Researcher: A tyrosine stands out among the hydrophobic and acidic side chains on one helical face of our target, a bacterial RelE/ParE family toxin from a type II toxin-antitoxin system.

The target sequence is: MRERRVVFAPEAAEDLVGLYDWIAQQASPSVAMAYLERVEAFCLRLRIGSERGHLRADIRPGLRIIGFERRLTIAFVVGEDAVTILRVFAAGRNWEQSL

The starting binder, a nanobody, is: QLQLVESGGGLVQAGGSLRLSCTASGRGLTMGWFRQGPGKEREFVARIIRIFGITYYADSVKGRFTISRDNAKNTLYLQMNSLKSEDTAVYYCAARNGSGGDRPEDYDSWGKGTRVTVSS

Predicted complex (target, then binder):
Amino acid sequence: MRERRVVFAPEAAEDLVGLYDWIAQQASPSVAMAYLERVEAFCLRLRIGSERGHLRADIRPGLRIIGFERRLTIAFVVGEDAVTILRVFAAGRNWEQSL
Amino acid sequence: QLQLVESGGGLVQAGGSLRLSCTASGRGLTMGWFRQGPGKEREFVARIIRIFGITYYADSVKGRFTISRDNAKNTLYLQMNSLKSEDTAVYYCAARNGSGGDRPEDYDSWGKGTRVTVSS
């Protein structure tokens, strides 16, 4: 299988920092950090077999979405040498309008 | 609050290189480096989001300094190349958990600093 770098767009980074803040407020900084570490590990698995998830070209050319633990929707695109994580949305958010 | 311990400071000639390290007692989401030169206020140098590897640099150091981390060791690094006399400062490791800017007051954990002196 082709191996690709996984990179995070600035908007995805902002989404993840916001997720951290929310979980840290609701539970603790340690719970928030542990959760975000699992999210990172999941995203990094897209390095191999990158063409996963559901293709949503109807929203944006090349857009793919994949769920994480039924709590997040991860929006990404697969290029020649890289997978770019575009956004990370919490469950129940109307994310289609944001892409 | 995290306990942060810097090391690697010293005397170096202009044009030289140094690598600073900062060992943390735990996990901050955002870690960074600040510096305070003689008679100056503490100023932002660089930060990294610990998990995602996203970096930001002050304009004065961009292209010369590289921030990185080793998450398994809870260690932050600052590789400083092409050093100039104006880089002379006490360098501080800092961390924050939430959203924030790059002002010193946005960071809630601080090391004691390590001195870097760049001679002409």

Modeller: Every structure and binding effect here is computed, not measured. Numbering runs sequentially along each chain, without an antibody scheme. Each variant is compared with the parent sequence, the best binder so far.

Researcher: What about Ile51→Asn with Ser99→Tyr? Binder Ile51 rests against target Leu36 and Glu40, and Ser99 hydrogen-bonds to target Asp21.

Modeller: Computed binding goes down, and no reliable bound arrangement emerges. Polar asparagine may suit the leucine poorly, or tyrosine may crowd the aspartate.

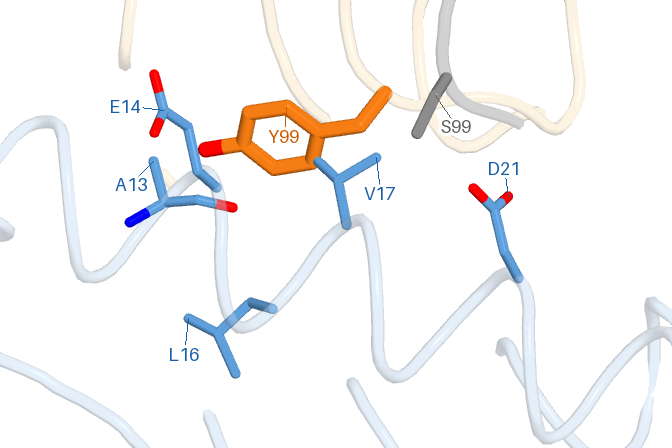
Ser99→Tyr overlaid on the parent's pose near target Val17 and Asp21, with the old side chain gray, the new one orange and target residues blue. Only one of the repeated predictions is pictured each time, with dashes for its possible hydrogen bonds; the description keeps to bonds found in a majority of the models.

Researcher: And Ile51→Val at that same contact, with Arg96→Met, where arginine has no steady partner?

Modeller: This is expected to be a weaker binder. Its placement is uncertain, but shorter valine may reach target Leu36 less well.

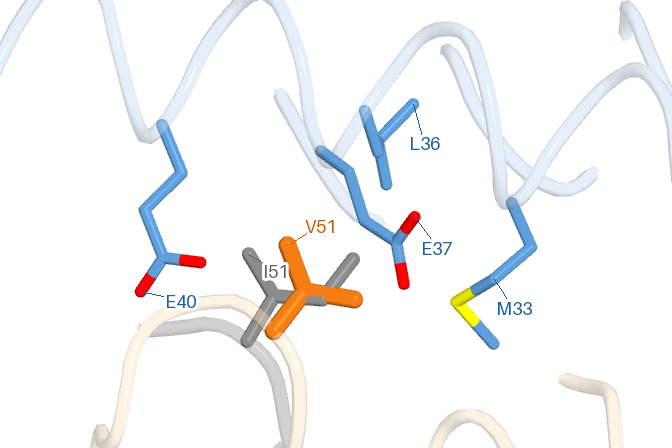
Ile51→Val near target Leu36 and Glu40.

Researcher: Binder Phe52 nestles among target Phe8, Leu16, Leu36 and Glu40. What does Phe52→Glu do, with Ser99→Thr beside target Asp21?

Modeller: The pair is predicted to diminish binding. The geometry is unresolved, though burying a negative charge among hydrophobic residues is probably costly.

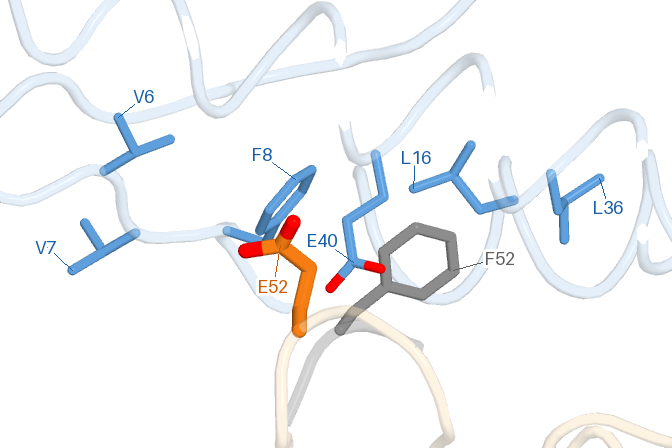
Phe52→Glu overlaid on the parent's pose near target Phe8, Leu16 and Leu36.

Researcher: Suppose that pocket gets Phe52→Trp, alongside Gly98→Asp? The glycine grazes target Val17, Tyr20 and Asp21.

Modeller: Computed binding goes down sharply, with no dependable pose. Tryptophan may be too bulky, and the aspartate may repel target Asp21.

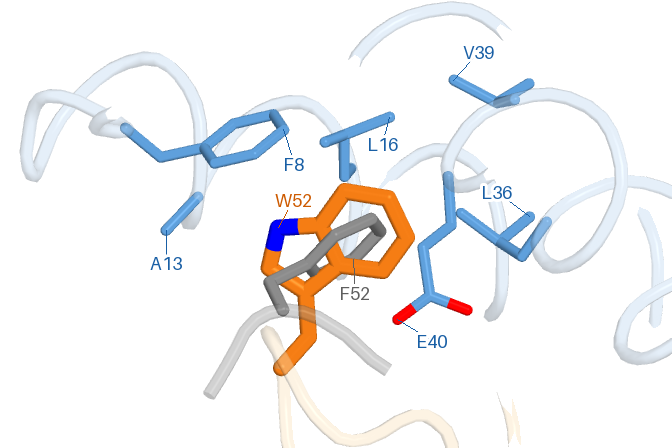
Phe52→Trp among target Phe8, Leu16, Leu36 and Val39.

Researcher: How about Leu29→Phe with Ile51→Phe? The leucine lies against target Val17 and Tyr20, the isoleucine against Leu36 and Glu40.

Modeller: The modelled interaction gets stronger, and this becomes the parent sequence. Phe29 keeps the same partners, while Phe51 adds target Met33 and Glu37. The broad rings probably cover the helices more fully, though their contributions cannot be separated.

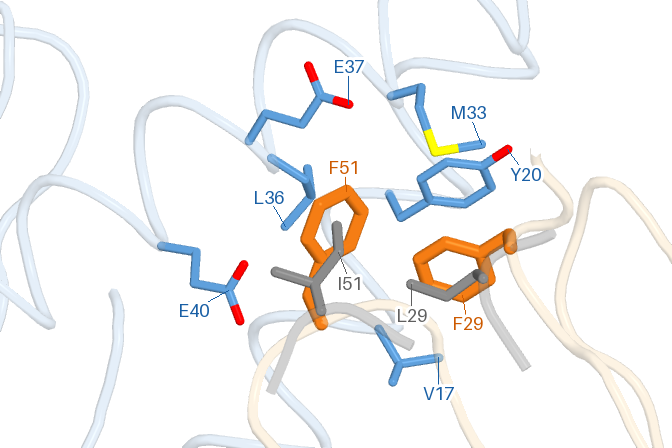
Ile51→Phe and Leu29→Phe with target Val17, Tyr20, Met33 and Leu36.

Researcher: From those contacts, what follows Phe29→Leu with Phe51→Val?

Modeller: The variant is predicted to bind more weakly. Leu29 loses target Val17 and Val51 loses target Met33. Reduced packing seemingly outweighs a new hydrogen bond from binder Asn97 to target Tyr20.

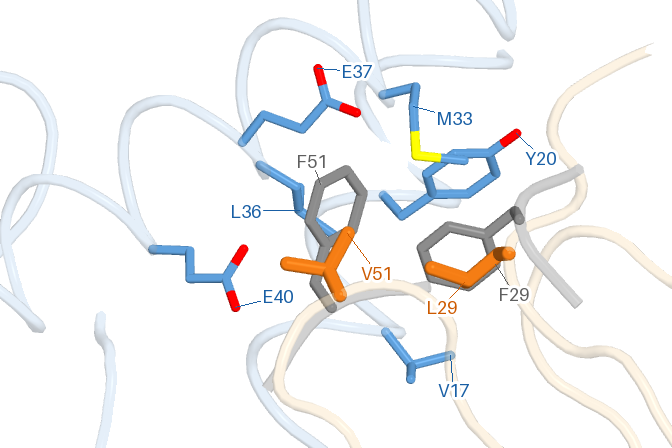
Phe51→Val and Phe29→Leu with target Val17, Tyr20 and Met33.

Researcher: What about Phe51→Asn with Phe52→Ile? Both rings touch target Leu36 and Glu40.

Modeller: The modelled interaction gets much weaker. No trustworthy pose remains, but removing both rings plausibly strips the interface of its hydrophobic core.

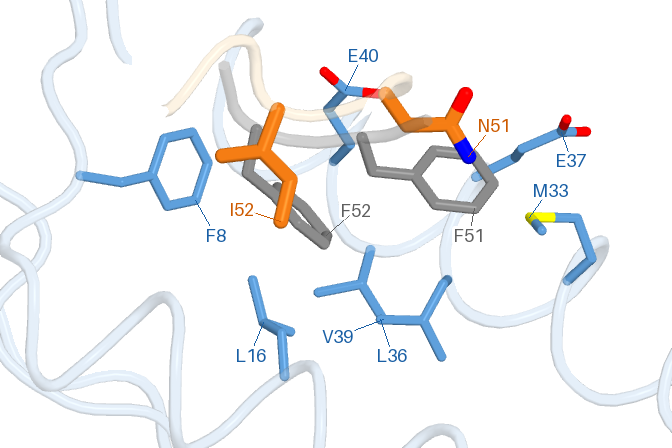
Phe52→Ile and Phe51→Asn near target Phe8, Leu36 and Glu40.

Researcher: Take Phe29→Glu, where the ring meets target Val17 and Tyr20, with Ser99→Thr, where serine bonds to target Asp21.

Modeller: Computed binding goes down steeply. Glu29 hydrogen-bonds to target Tyr20 and touches Met33, while Thr99 still bonds to target Asp21. Binder Phe51 leaves target Glu37 and Glu40 for Tyr20, suggesting that the pair unsettles the wider interface.

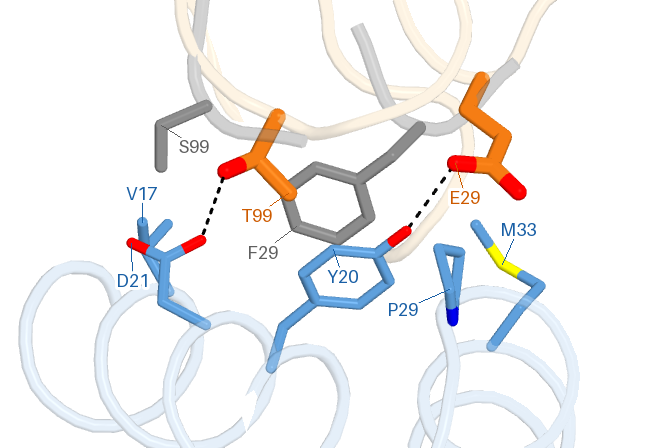
Phe29→Glu and Ser99→Thr with target Val17, Tyr20, Asp21 and Met33.

Researcher: Binder Arg27 touches target Met33 and forms a salt bridge with Glu37. What about Arg27→Gly, plus Phe52→Met in the pocket?

Modeller: A weaker binder is expected. The salt bridge disappears, and Met52 stays in the pocket but loses target Leu36. A flexible chain may fill that space less well than a ring.

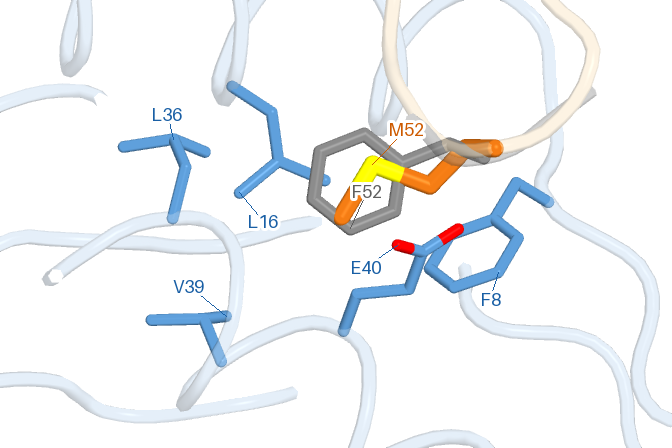
Phe52→Met among target Phe8, Leu16 and Leu36.

Researcher: And Arg27→Thr with Ser99→Lys, replacing partners of target Glu37 and Asp21?

Modeller: Computed binding is about level, so the parent sequence stays. Thr27 loses the bridge, but binder Arg50 forms one with target Glu37. Lys99 pairs with target Glu14, touches Val17 and keeps the backbone bond to Asp21. Gains and losses may cancel.

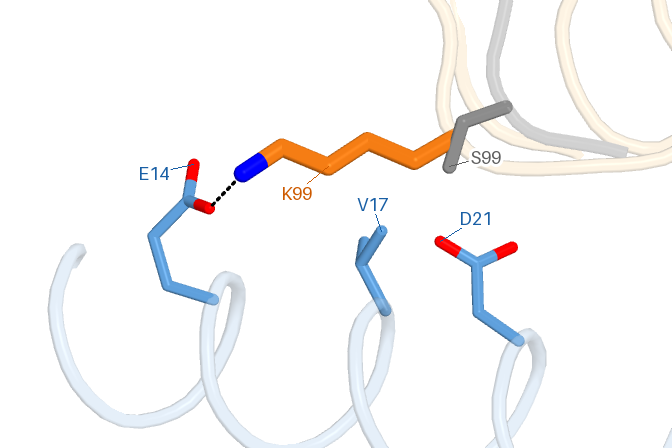
Ser99→Lys with target Glu14, Val17 and Asp21.

Researcher: What of Phe51→Ile with Tyr56→Phe? Phe51 spans target Met33, Leu36, Glu37 and Glu40, while Tyr56 just brushes target Glu14.

Modeller: The modelled interaction gets weaker. Ile51 keeps those partners and Phe56 remains peripheral, but binder Phe52 loses a backbone hydrogen bond to target Glu40, and Arg50 leaves target Met33. The loop may sit less snugly.

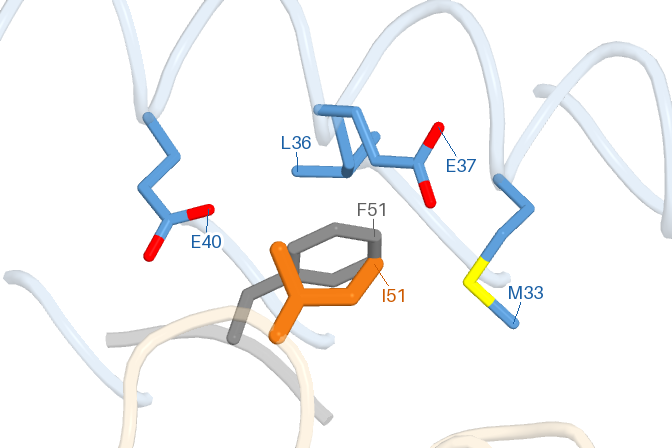
Phe51→Ile with target Met33, Leu36, Glu37 and Glu40.

Researcher: Consider Gly28→Trp, where glycine skims target Met33, with Phe52→Tyr in the hydrophobic pocket.

Modeller: Together they are predicted to diminish binding. Trp28 adds little contact, and Tyr52 loses target Leu36 and the backbone bond to Glu40. The pocket may accommodate a hydroxyl poorly.

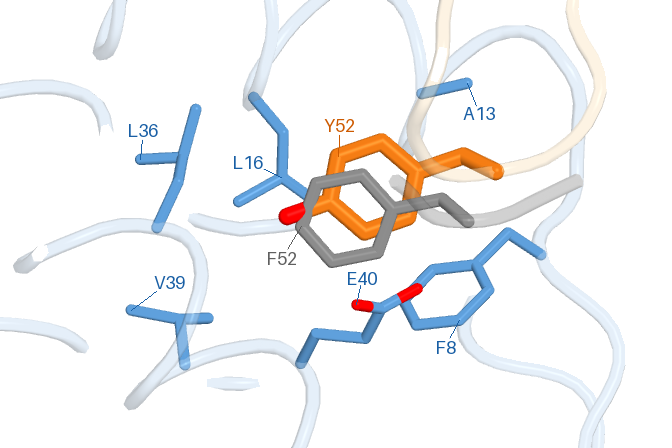
Phe52→Tyr among target Phe8, Leu16, Leu36 and Glu40.

Researcher: What about Arg27→Asp with Gly28→Ile? Both old residues sit by target Met33, and the arginine bridges to Glu37.

Modeller: Computed binding goes up, making this the parent sequence. Asp27 retains target Met33 without the bridge, and Ile28 hardly touches it. Binder Phe29 gains that methionine too, and Asn97 hydrogen-bonds to target Tyr20, so the benefit may come indirectly through loop shape.

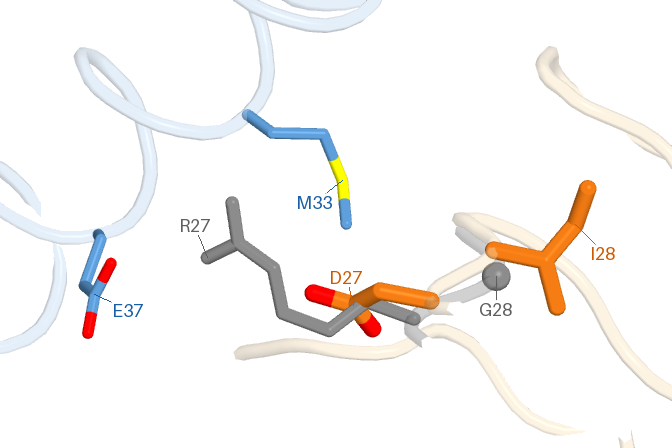
Arg27→Asp and Gly28→Ile near target Met33 and Glu37.

Researcher: Then Ile28→Gly at that marginal contact, with Asn97→Asp? Besides bonding to target Tyr20, the asparagine leans on target Pro29.

Modeller: That variant is predicted to bind more weakly. Asp97 keeps the hydrogen bond but leaves the proline, and binder Asp27 loses target Met33. Either glycine's flexibility or the added charge could be responsible.

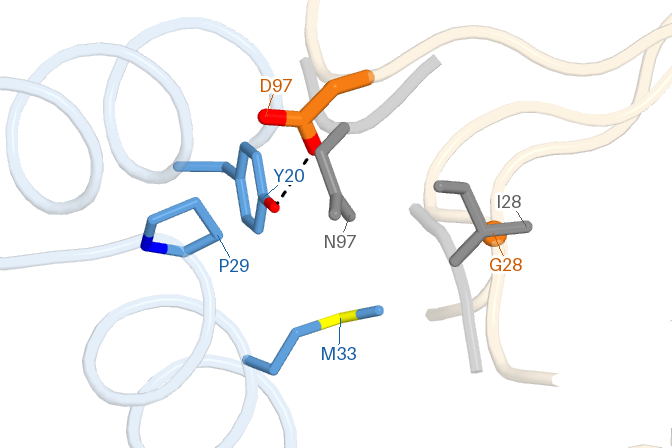
Asn97→Asp and Ile28→Gly with target Tyr20, Pro29 and Met33.

Researcher: And the same Asn97→Asp with Phe51→Ile, replacing the ring that stretches from target Met33 to Glu40?

Modeller: Computed binding goes down. Asp97 holds both its partners, whereas Ile51 loses target Met33 and Glu37. Reduced coverage is a plausible cause, though the charge may contribute.

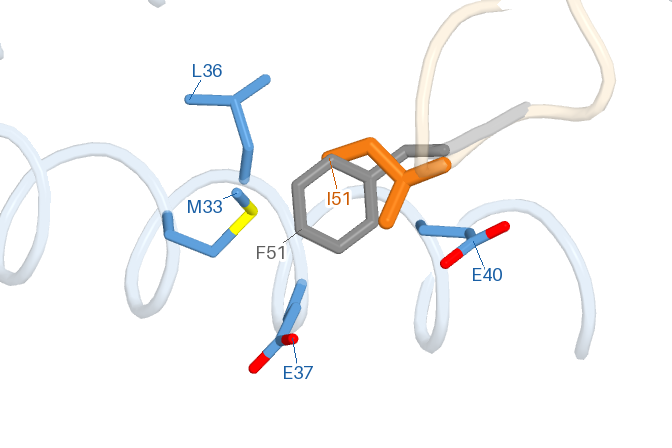
Phe51→Ile beside target Met33, Leu36, Glu37 and Glu40.

Researcher: What does Asp27→Arg do with Thr30→Ile? The aspartate contacts target Met33, and the threonine has no consistent partner.

Modeller: The modelled interaction gets weaker. Binder Arg27 and Arg50 both gain salt bridges to target Glu37, and Ile30 makes no steady contact, so the contacts do not explain the result.

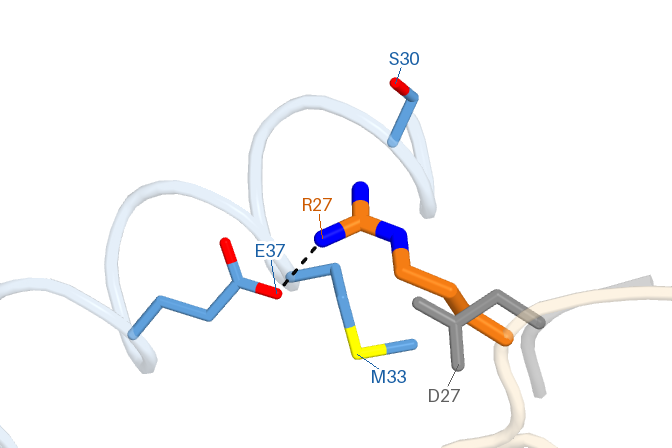
Asp27→Arg near target Ser30, Met33 and Glu37.

Researcher: How about Phe51→Val, where the ring covers the target's Met33 helix, with Gly98→Arg, where glycine grazes target Tyr20 and Asp21?

Modeller: It is expected to be a weaker binder. Val51 loses target Met33 and Glu40, and Arg98 forms no salt bridge with target Asp21, apparently offering little compensation.

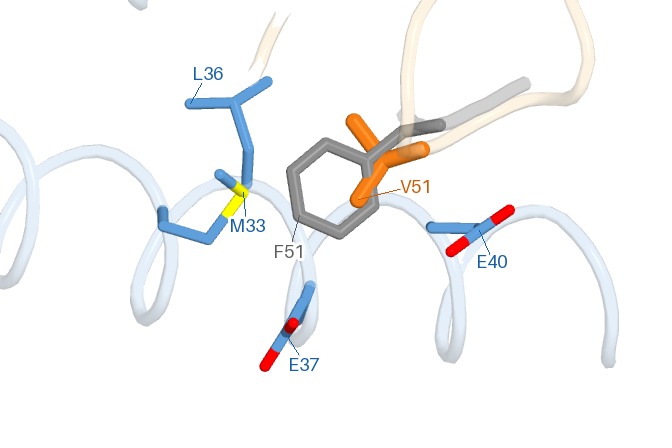
Phe51→Val with target Met33, Leu36, Glu37 and Glu40.

Researcher: And Ile28→Leu, at the fringe of target Met33, with Phe52→Val? In this parent sequence, Phe52's pocket also includes target Val39.

Modeller: These are predicted to diminish binding greatly. Leu28 stays marginal, while Val52 loses target Leu36 and Val39. Valine is probably too short to fill the pocket.

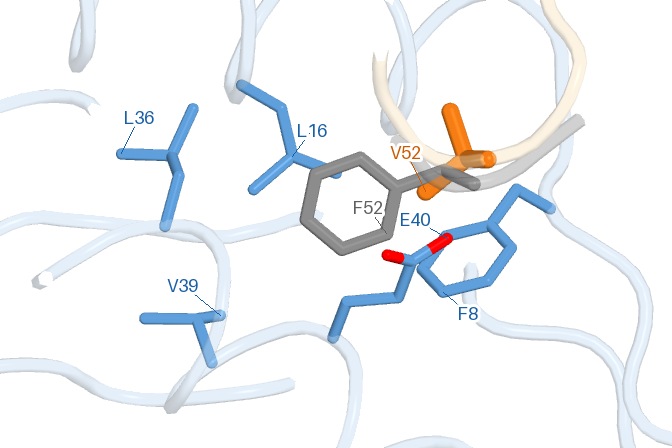
Phe52→Val among target Phe8, Leu16, Leu36 and Val39.

Researcher: What about Ile49→Leu with Gly98→Met? The isoleucine scarcely reaches target Val17, and the glycine only skims target Tyr20 and Asp21.

Modeller: The variant is predicted to bind more tightly, and both substitutions are kept. Leu49 remains marginal, but Met98 settles against target Asp21 and Ala24. Binder Asn97's link to target Tyr20 becomes a backbone hydrogen bond, and Phe29 loses target Val17. The added packing may explain the gain, although methionine's effect is not isolated.

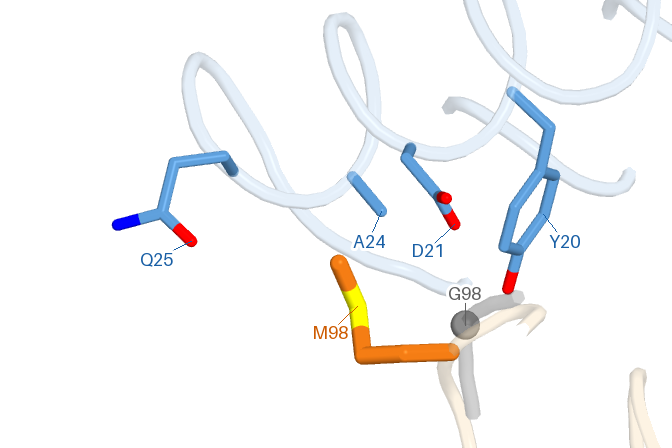
Gly98→Met with target Tyr20, Asp21, Ala24 and Gln25.

Researcher: Which design comes out best overall?

Modeller: The one carrying Arg27→Asp, Gly28→Ile, Leu29→Phe, Ile49→Leu, Ile51→Phe and Gly98→Met. It is predicted to bind far more tightly than the start, with a confidently modelled interface.

Its sequence is: QLQLVESGGGLVQAGGSLRLSCTASGDIFTMGWFRQGPGKEREFVARILRFFGITYYADSVKGRFTISRDNAKNTLYLQMNSLKSEDTAVYYCAARNMSGGDRPEDYDSWGKGTRVTVSS

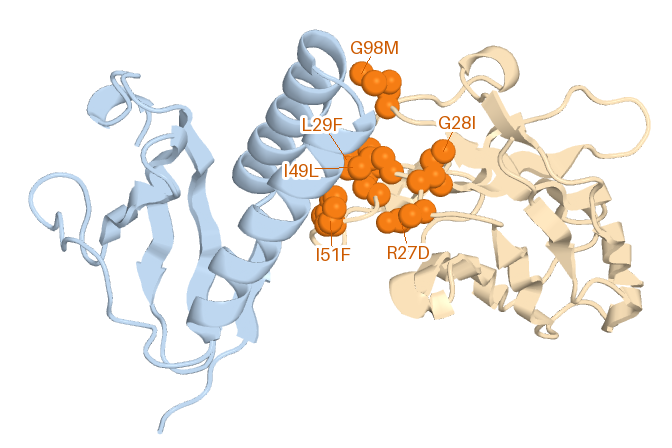
The final complex, with the target pale blue, the binder pale orange and side chains that differ from the start as orange spheres.

Researcher: So what does this target want from a binder?

Modeller: The substitutions come in pairs, so individual preferences are inferred. The predictions favor an aromatic core: binder Phe52 in the pocket of target Phe8, Leu16, Leu36 and Val39, Phe51 along the target helix from Met33 to Glu40, and Phe29 against target Tyr20 and Met33. Around it, they favor hydrogen bonds from binder Asn97 and Ser99 to target Tyr20 and Asp21, a long nonpolar side chain at binder position 98, and Asp27 together with Ile28.

They disfavor smaller or polar replacements for the rings, and at binder position 52 even the tyrosine and tryptophan variants fall behind. Extra salt bridges to target Glu37 bring no dependable gain, so computed binding here seems to rest more on close hydrophobic fit than on matching charges.